Client: The target is an FDX-ACB domain-containing protein from Candidatus Nomurabacteria: MNSENKKFKMWSLFPFITRDVAVWVPEGVLSSEVLKIIKENAGNLVIRGPELFDEFKKDGQISYAFRLVFQSFERTLTDEEINVIMTKITNKIKDKNGWQVR

The starting nanobody, numbered sequentially along its chain, is: EVQLVESGGGLVQAGDSLRLSCTASGRTSRINVMAWFRQAPGKEREFVSVILTRQGITDYADSVRGRFSISADSAKNTVYLQMNSLKPEDTAVYYCAVVDRSSGGTPEDESMYDHWGQGTQVTVSS

Modelled complex:
């Protein structure tokens, strides 16, 4: 008979919020460079990501697209508070020469 | 219903510092996004700074970055704006604003904020 393995599960009762950010960068810029900026500015409400999910080249530029999933174990998050985080991220991206939020 | 009261404004010299306070009262349990805006004479009201009070995540308008610092005391439902190296162009009425129930937008958009204080005057003389 199968022995039962007890697993500790932690479930949140509150919905996720998913956000994407896509960036045009000059050829030669690695996705890890973009990911670092996103990760440094996303804060602790991110439970998954930033995760690269799309990459393509056009006209000497590369587009990287990342997904972030936000959730709290204490309350329902609002779009407005996540928009503060996403605006900070996009502002940091725009500070880079030749980078452009798509 | 949420009420906001700003304080700490005044007349100072260029190069001086001031600290503004904004205290929220009423039904504040949903409040996380709080911001400062300012309106100079004859100009449109403009974004100064925003904070996620629970997370401590902050952002600033380019014109004040490095000189102003926003912080929060969640136990007092109070947000502060520390203004250093003040310049005559910082002269304005400063408003506190919060998101309670809004239809979206970004932190620079006035329409994101549901409740506003009456404002406190800051005057910086040269």

Consultant: Every structure and binding outcome here is a prediction, with no affinity measurement behind it.

Client: Is V33I, in the binder's CDR1, harmful or helpful?

Consultant: Helpful, the predictions suggest. Valine rests against the target's helical residues E81 and V84. Isoleucine keeps both and also reaches target E80, while binder V99 loses touch with it. The extra carbon probably fills the space better while preserving valine's branching near the backbone. This mutant becomes the reference, the best design so far, on which new mutations are made.

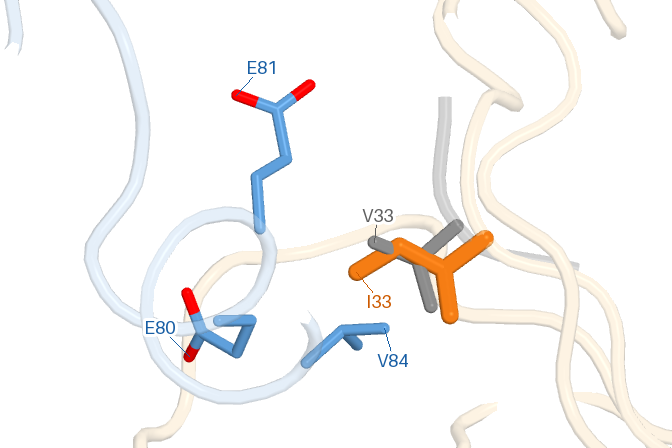
V33I near target E80, E81 and V84, with the old side chain gray, the new one orange and target residues blue. Throughout, dashed lines are the polar contacts of just the one model drawn; the text goes by what most predictions agree on, which may be fewer bonds.

Client: What consequence does M112L, in CDR3, have for binding?

Consultant: Predicted binding becomes much weaker. Methionine lies against target E80, and with leucine no reliable binding pose emerges. A slender, flexible chain may fit where a forked one cannot, though without a pose that is conjecture. M112 stays.

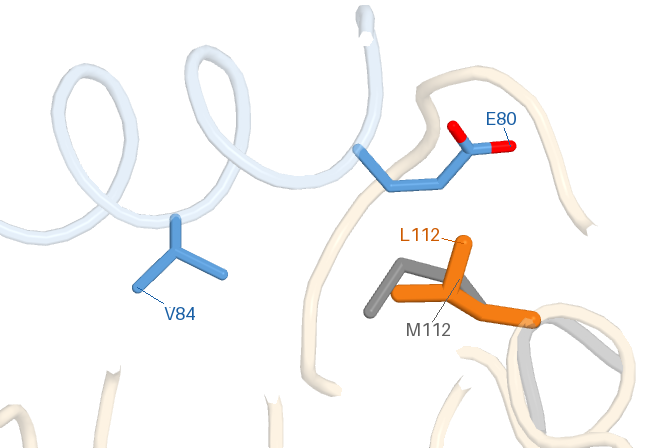
M112L laid onto the reference pose, near target E80 and V84.

Client: How does I33L alter the way the binder recognises the target?

Consultant: Modelled recognition worsens sharply. Leucine still meets target E80 and V84 but loses E81. Binder D62 also leaves the similarly charged target D95, with no evident benefit. Leucine and isoleucine are equal in size, so the position of the branch probably matters. We keep I33.

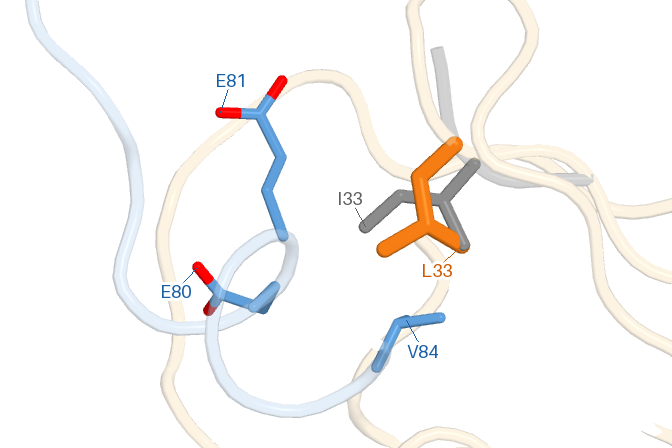
I33L with target E80, E81 and V84.

Client: Does G104K, in CDR3, hurt or help?

Consultant: It is predicted to hurt. Glycine's backbone hydrogen-bonds to target E80, whereas lysine only grazes that residue and forms no salt bridge. Binder R65 moves away from the positive target K92, yet the mutant still falls behind. Glycine may allow a loop shape that the backbone bond requires, and it stays.

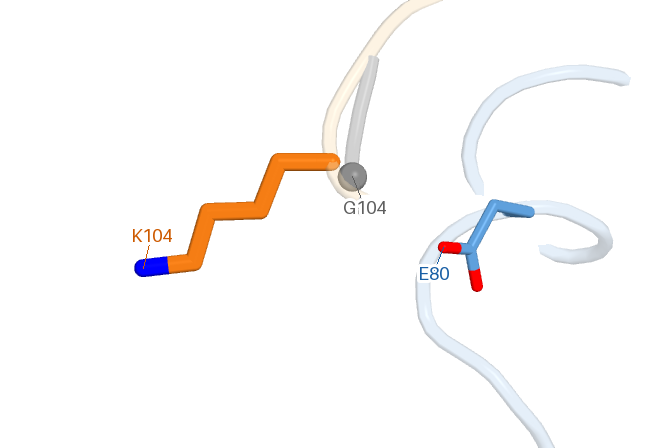
G104K beside target E80.

Client: What does G105V, next along the loop, do to binding?

Consultant: Binding is expected to become far weaker. This glycine makes a backbone hydrogen bond to target N83, and the valine mutant has no dependable pose. A branched side chain plausibly crowds the helix or restricts the loop's turn. G105 remains.

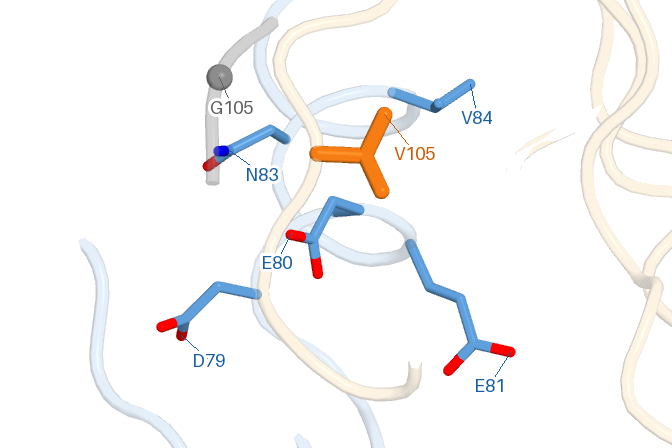
G105V placed on the reference pose, near target E80, N83 and V84.

Client: How does S102D, also in CDR3, affect recognition?

Consultant: Computed recognition worsens. Serine just brushes target T78 and E80. Aspartate settles against T78 but brings a negative charge close to E80. That repulsion seems to cost more than is gained as binder D62 and R65 leave their like-charged target neighbours, D95 and K92. Serine stays.

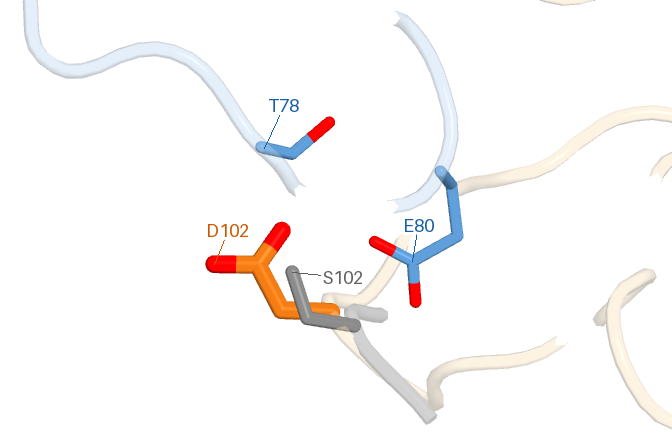
S102D with target T78 and E80.

Client: Is L52K, in CDR2, harmful or helpful?

Consultant: Very harmful, according to the model. Leucine nestles among target E81, V84 and I85, and with lysine the complex has no convincing arrangement. Although E81 is acidic, the valine and isoleucine make this a greasy patch, where burying a charge is probably costly. We keep L52.

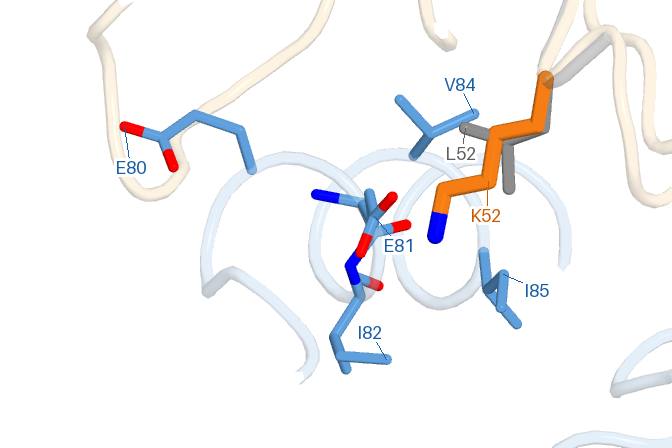
L52K overlaid on the reference pose, near target E81, V84 and I85.

Client: What consequence does D59Y, in CDR2, have for binding?

Consultant: Predicted binding becomes stronger. Aspartate touches target K88 and hydrogen-bonds to N91. Tyrosine does the same while spreading against target T87 and N91, and binder framework residue R65 gains a salt bridge with target D95. The longer reach along the helix may explain the gain. The reference now carries V33I/D59Y.

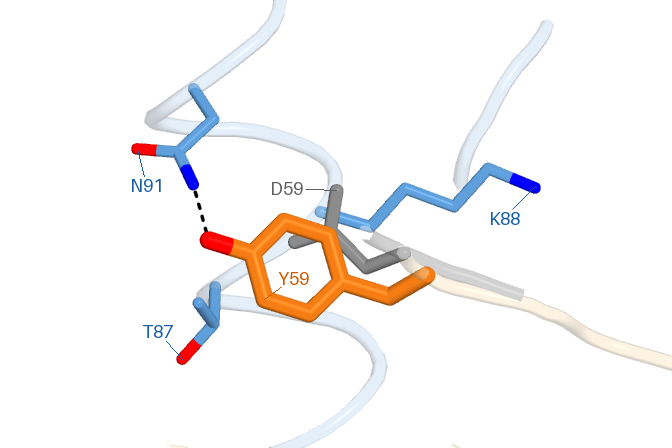
D59Y with target T87, K88 and N91.

Client: On this reference, how does M112L alter recognition?

Consultant: It worsens in the prediction. This time leucine has a pose and touches target E80, as methionine does. However, binder S102 loses the hydrogen bond it now makes to E80, and binder I33 loses target V84. Leucine may disturb the surrounding fit, so methionine stays.

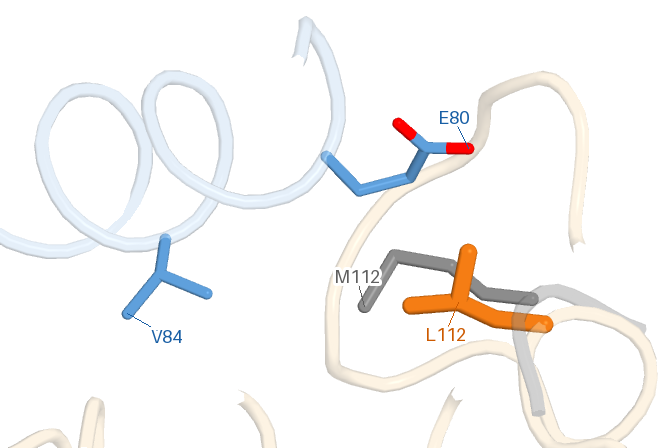
M112L with target E80 and V84.

Client: Is Q55E, in CDR2, a help or a hindrance?

Consultant: A help, by the computed result. Glutamine leans on L45 in a target loop. Glutamate, almost identical in shape, preserves that contact and adds a salt bridge to target R75, the likely source of the improvement. The reference becomes V33I/Q55E/D59Y.

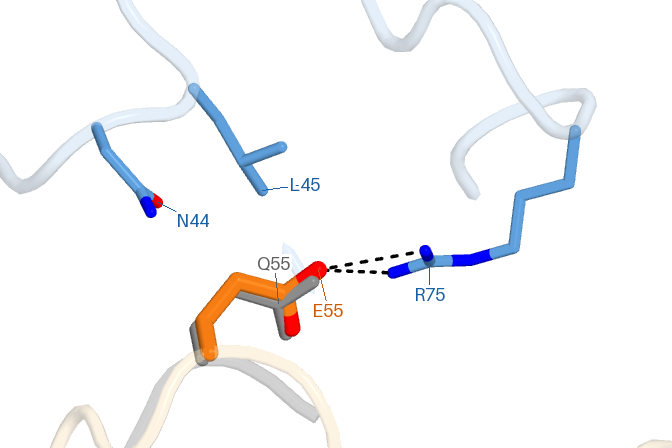
Q55E with target L45 and R75.

Client: What does S102H mean for binding?

Consultant: Predicted binding is essentially unchanged. Serine hydrogen-bonds to target E80; histidine bonds to target T78 instead and lies against both. Binder D62 also comes near the like-charged target D95. The gains and losses appear to balance, suggesting there is room here for a larger polar residue. The reference retains serine.

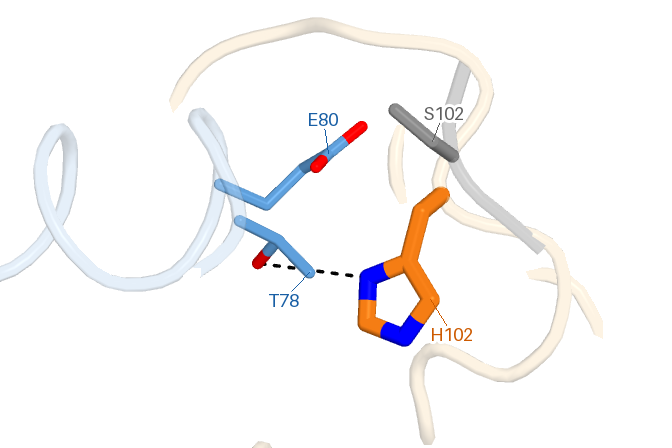
S102H beside target T78 and E80.

Client: How does I33K change recognition?

Consultant: Modelled recognition becomes much worse. In this reference, isoleucine sits against target E80 and E81, so lysine might seem a natural partner, yet it yields no trustworthy pose. Together with the leucine result, this suggests that the site needs a compact, nonpolar shape more than an opposite charge. I33 stays.

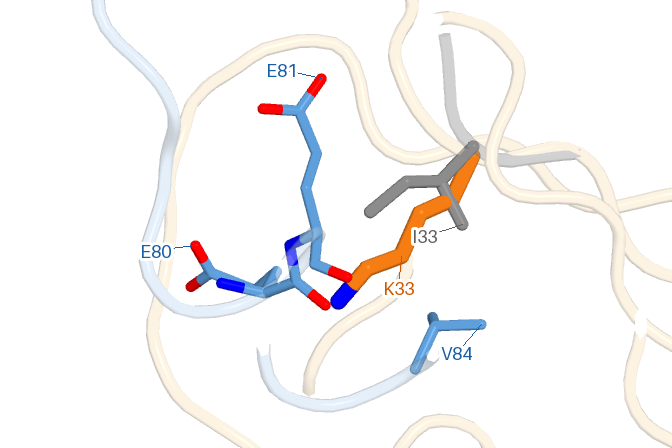
I33K laid onto the reference pose, near target E80, E81 and V84.

Client: Is Y59E harmful or helpful?

Consultant: Neither, as far as the predictions go. Tyrosine covers target T87, K88 and N91, though its hydrogen bond is absent in this reference. Glutamate keeps K88 and hydrogen-bonds to N91, while the bridge from binder R65 to target D95 disappears. So neither the ring nor that bridge looks essential. Both residues are longer than the original aspartate, which may matter, but the contacts don't settle it. Y59 remains.

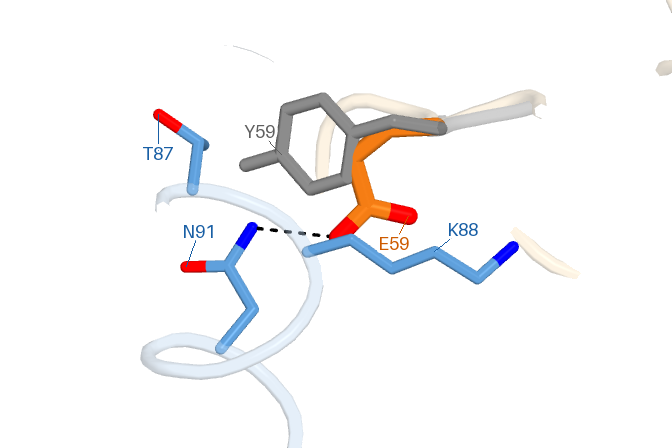
Y59E with target T87, K88 and N91.

Client: What consequence does S102D have on the current reference?

Consultant: Binding is again predicted to weaken. Serine's hydrogen bond to target E80 is lost, and aspartate touches target T78 with its charge near E80. Since histidine is tolerated, charge is a likelier cause than size. We keep serine.

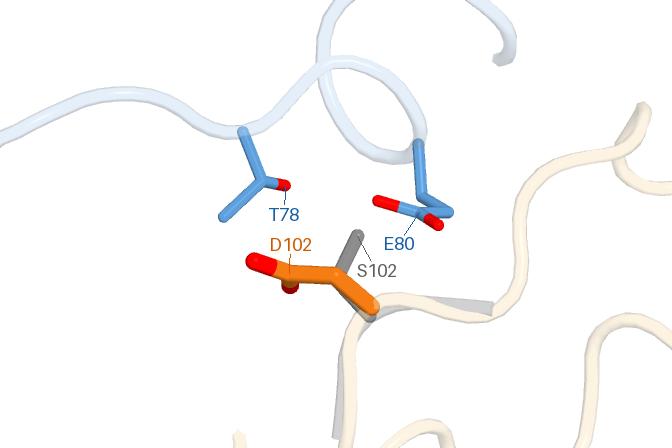
S102D near target T78 and E80.

Client: How does E108Y, in CDR3, affect recognition?

Consultant: Computed recognition deteriorates greatly. Glutamate has no lasting contact with the target, while tyrosine gains one with target T87. The contacts don't explain the drop; perhaps glutamate supports the loop's own shape. E108 stays.

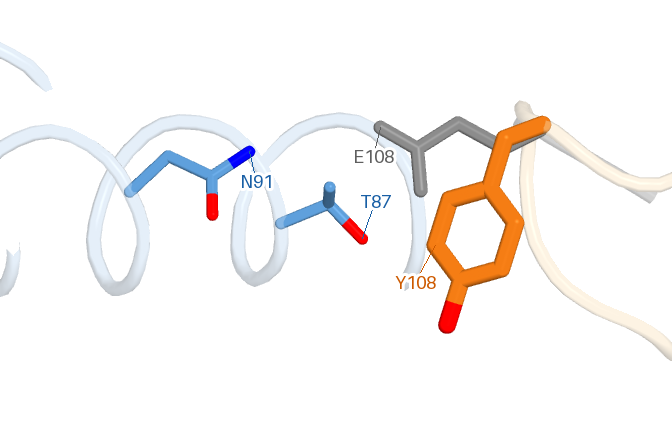
E108Y with target T87 and N91.

Client: Does T58S, in CDR2, help or harm?

Consultant: Neither, in the model. Both residues hydrogen-bond to target K88 through the backbone, which presumably makes threonine's methyl group dispensable. Elsewhere, binder P107 picks up target N83 and binder Y59 lets go of target N91. The reference keeps threonine.

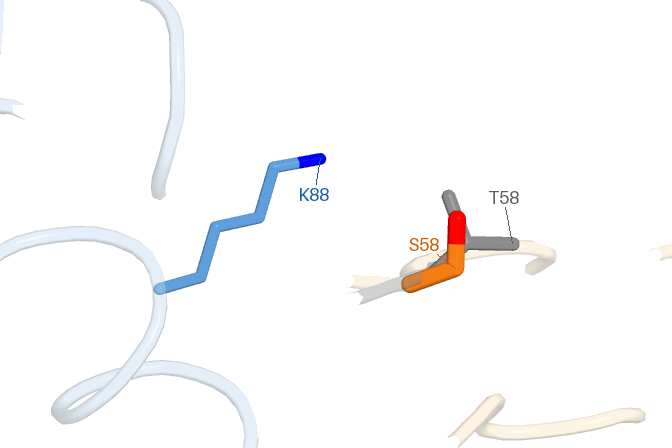
T58S beside target K88.

Client: What does the neighbouring I57L do to binding?

Consultant: Expected binding stays about the same. Isoleucine rests on target I85, and leucine touches target K88 as well, without a clear benefit. This site seems less particular about branching than binder position 33. I57 remains.

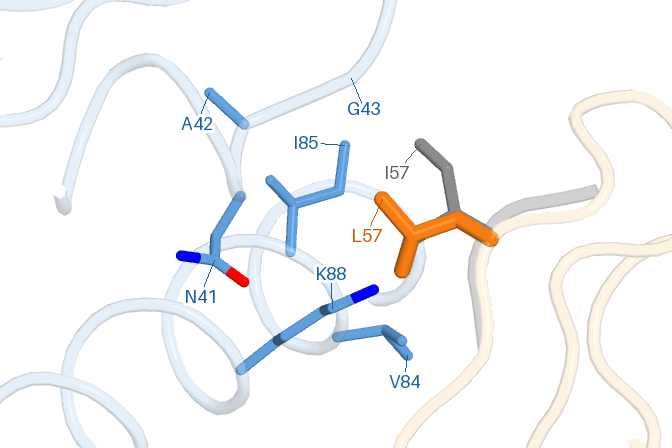
I57L near target V84, I85 and K88.

Client: How does R54Y, in CDR2, alter recognition?

Consultant: Predicted recognition hardly changes. Arginine lies against target R75 despite their shared positive charge. Tyrosine keeps the contact and removes the charge pairing, so that repulsion may be mild, perhaps screened by water. R54 stays.

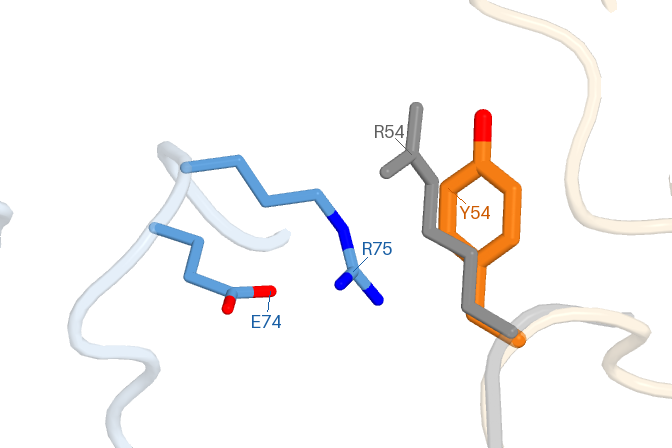
R54Y with target E74 and R75.

Client: Is L52R harmful or helpful?

Consultant: Severely harmful, the predictions indicate. Leucine's fit against target E81, V84 and I85 gives way to no credible pose. As with lysine, a long, charged side chain appears ill suited to this largely nonpolar patch. L52 is retained.

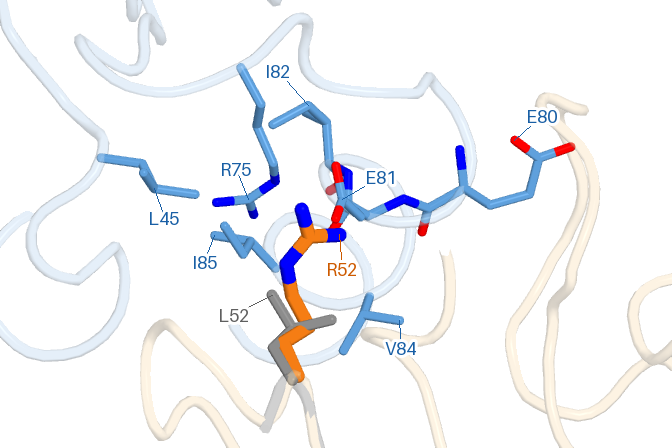
L52R overlaid on the reference pose, near target E81, V84 and I85.

Client: Which design comes out best overall?

Consultant: The V33I/Q55E/D59Y mutant, which is predicted to bind far better than the starting nanobody and has a confidently modelled interface: EVQLVESGGGLVQAGDSLRLSCTASGRTSRINIMAWFRQAPGKEREFVSVILTREGITYYADSVRGRFSISADSAKNTVYLQMNSLKPEDTAVYYCAVVDRSSGGTPEDESMYDHWGQGTQVTVSS

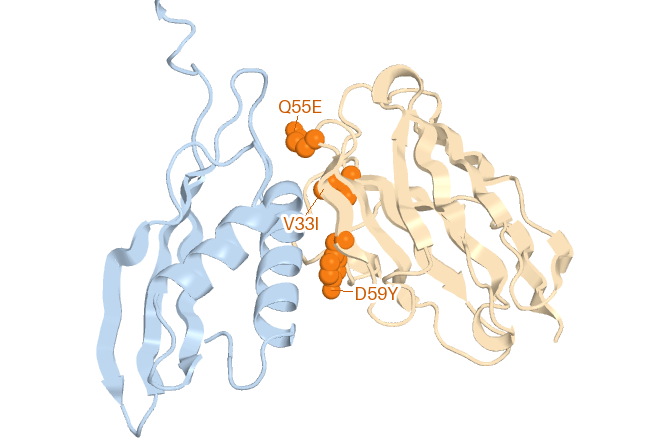
The whole final complex, with the target pale blue, the binder pale orange and side chains that differ from the start as orange spheres.

Client: So what does this target want from a binder?

Consultant: The predictions favor a close fit along the target helix from E80 to D95. At its nonpolar centre, target V84 and I85 are covered by binder V50, L52, I57 and P107. Position 52 is best left as leucine, while 57 accepts leucine or isoleucine. Against target E80 and E81, the binder does best with isoleucine at 33 and methionine at 112, alongside the hydrogen bond from its N32 to E81.

In CDR3, the predictions favor glycines at 104 and 105, whose backbones bond to target E80 and N83, and serine or histidine at 102. Toward the edges, they favor glutamate at binder 55 to pair with target R75, and tyrosine or glutamate at 59 against target K88 and N91. Binder positions 54 and 58 tolerate the alternatives tried.

They argue against lysine at binder 33, 52 or 104, arginine at 52, aspartate at 102, valine at 105, leucine at 33 or 112, and tyrosine at 108. Neither an opposite charge nearby nor an added contact is enough on its own to improve predicted binding.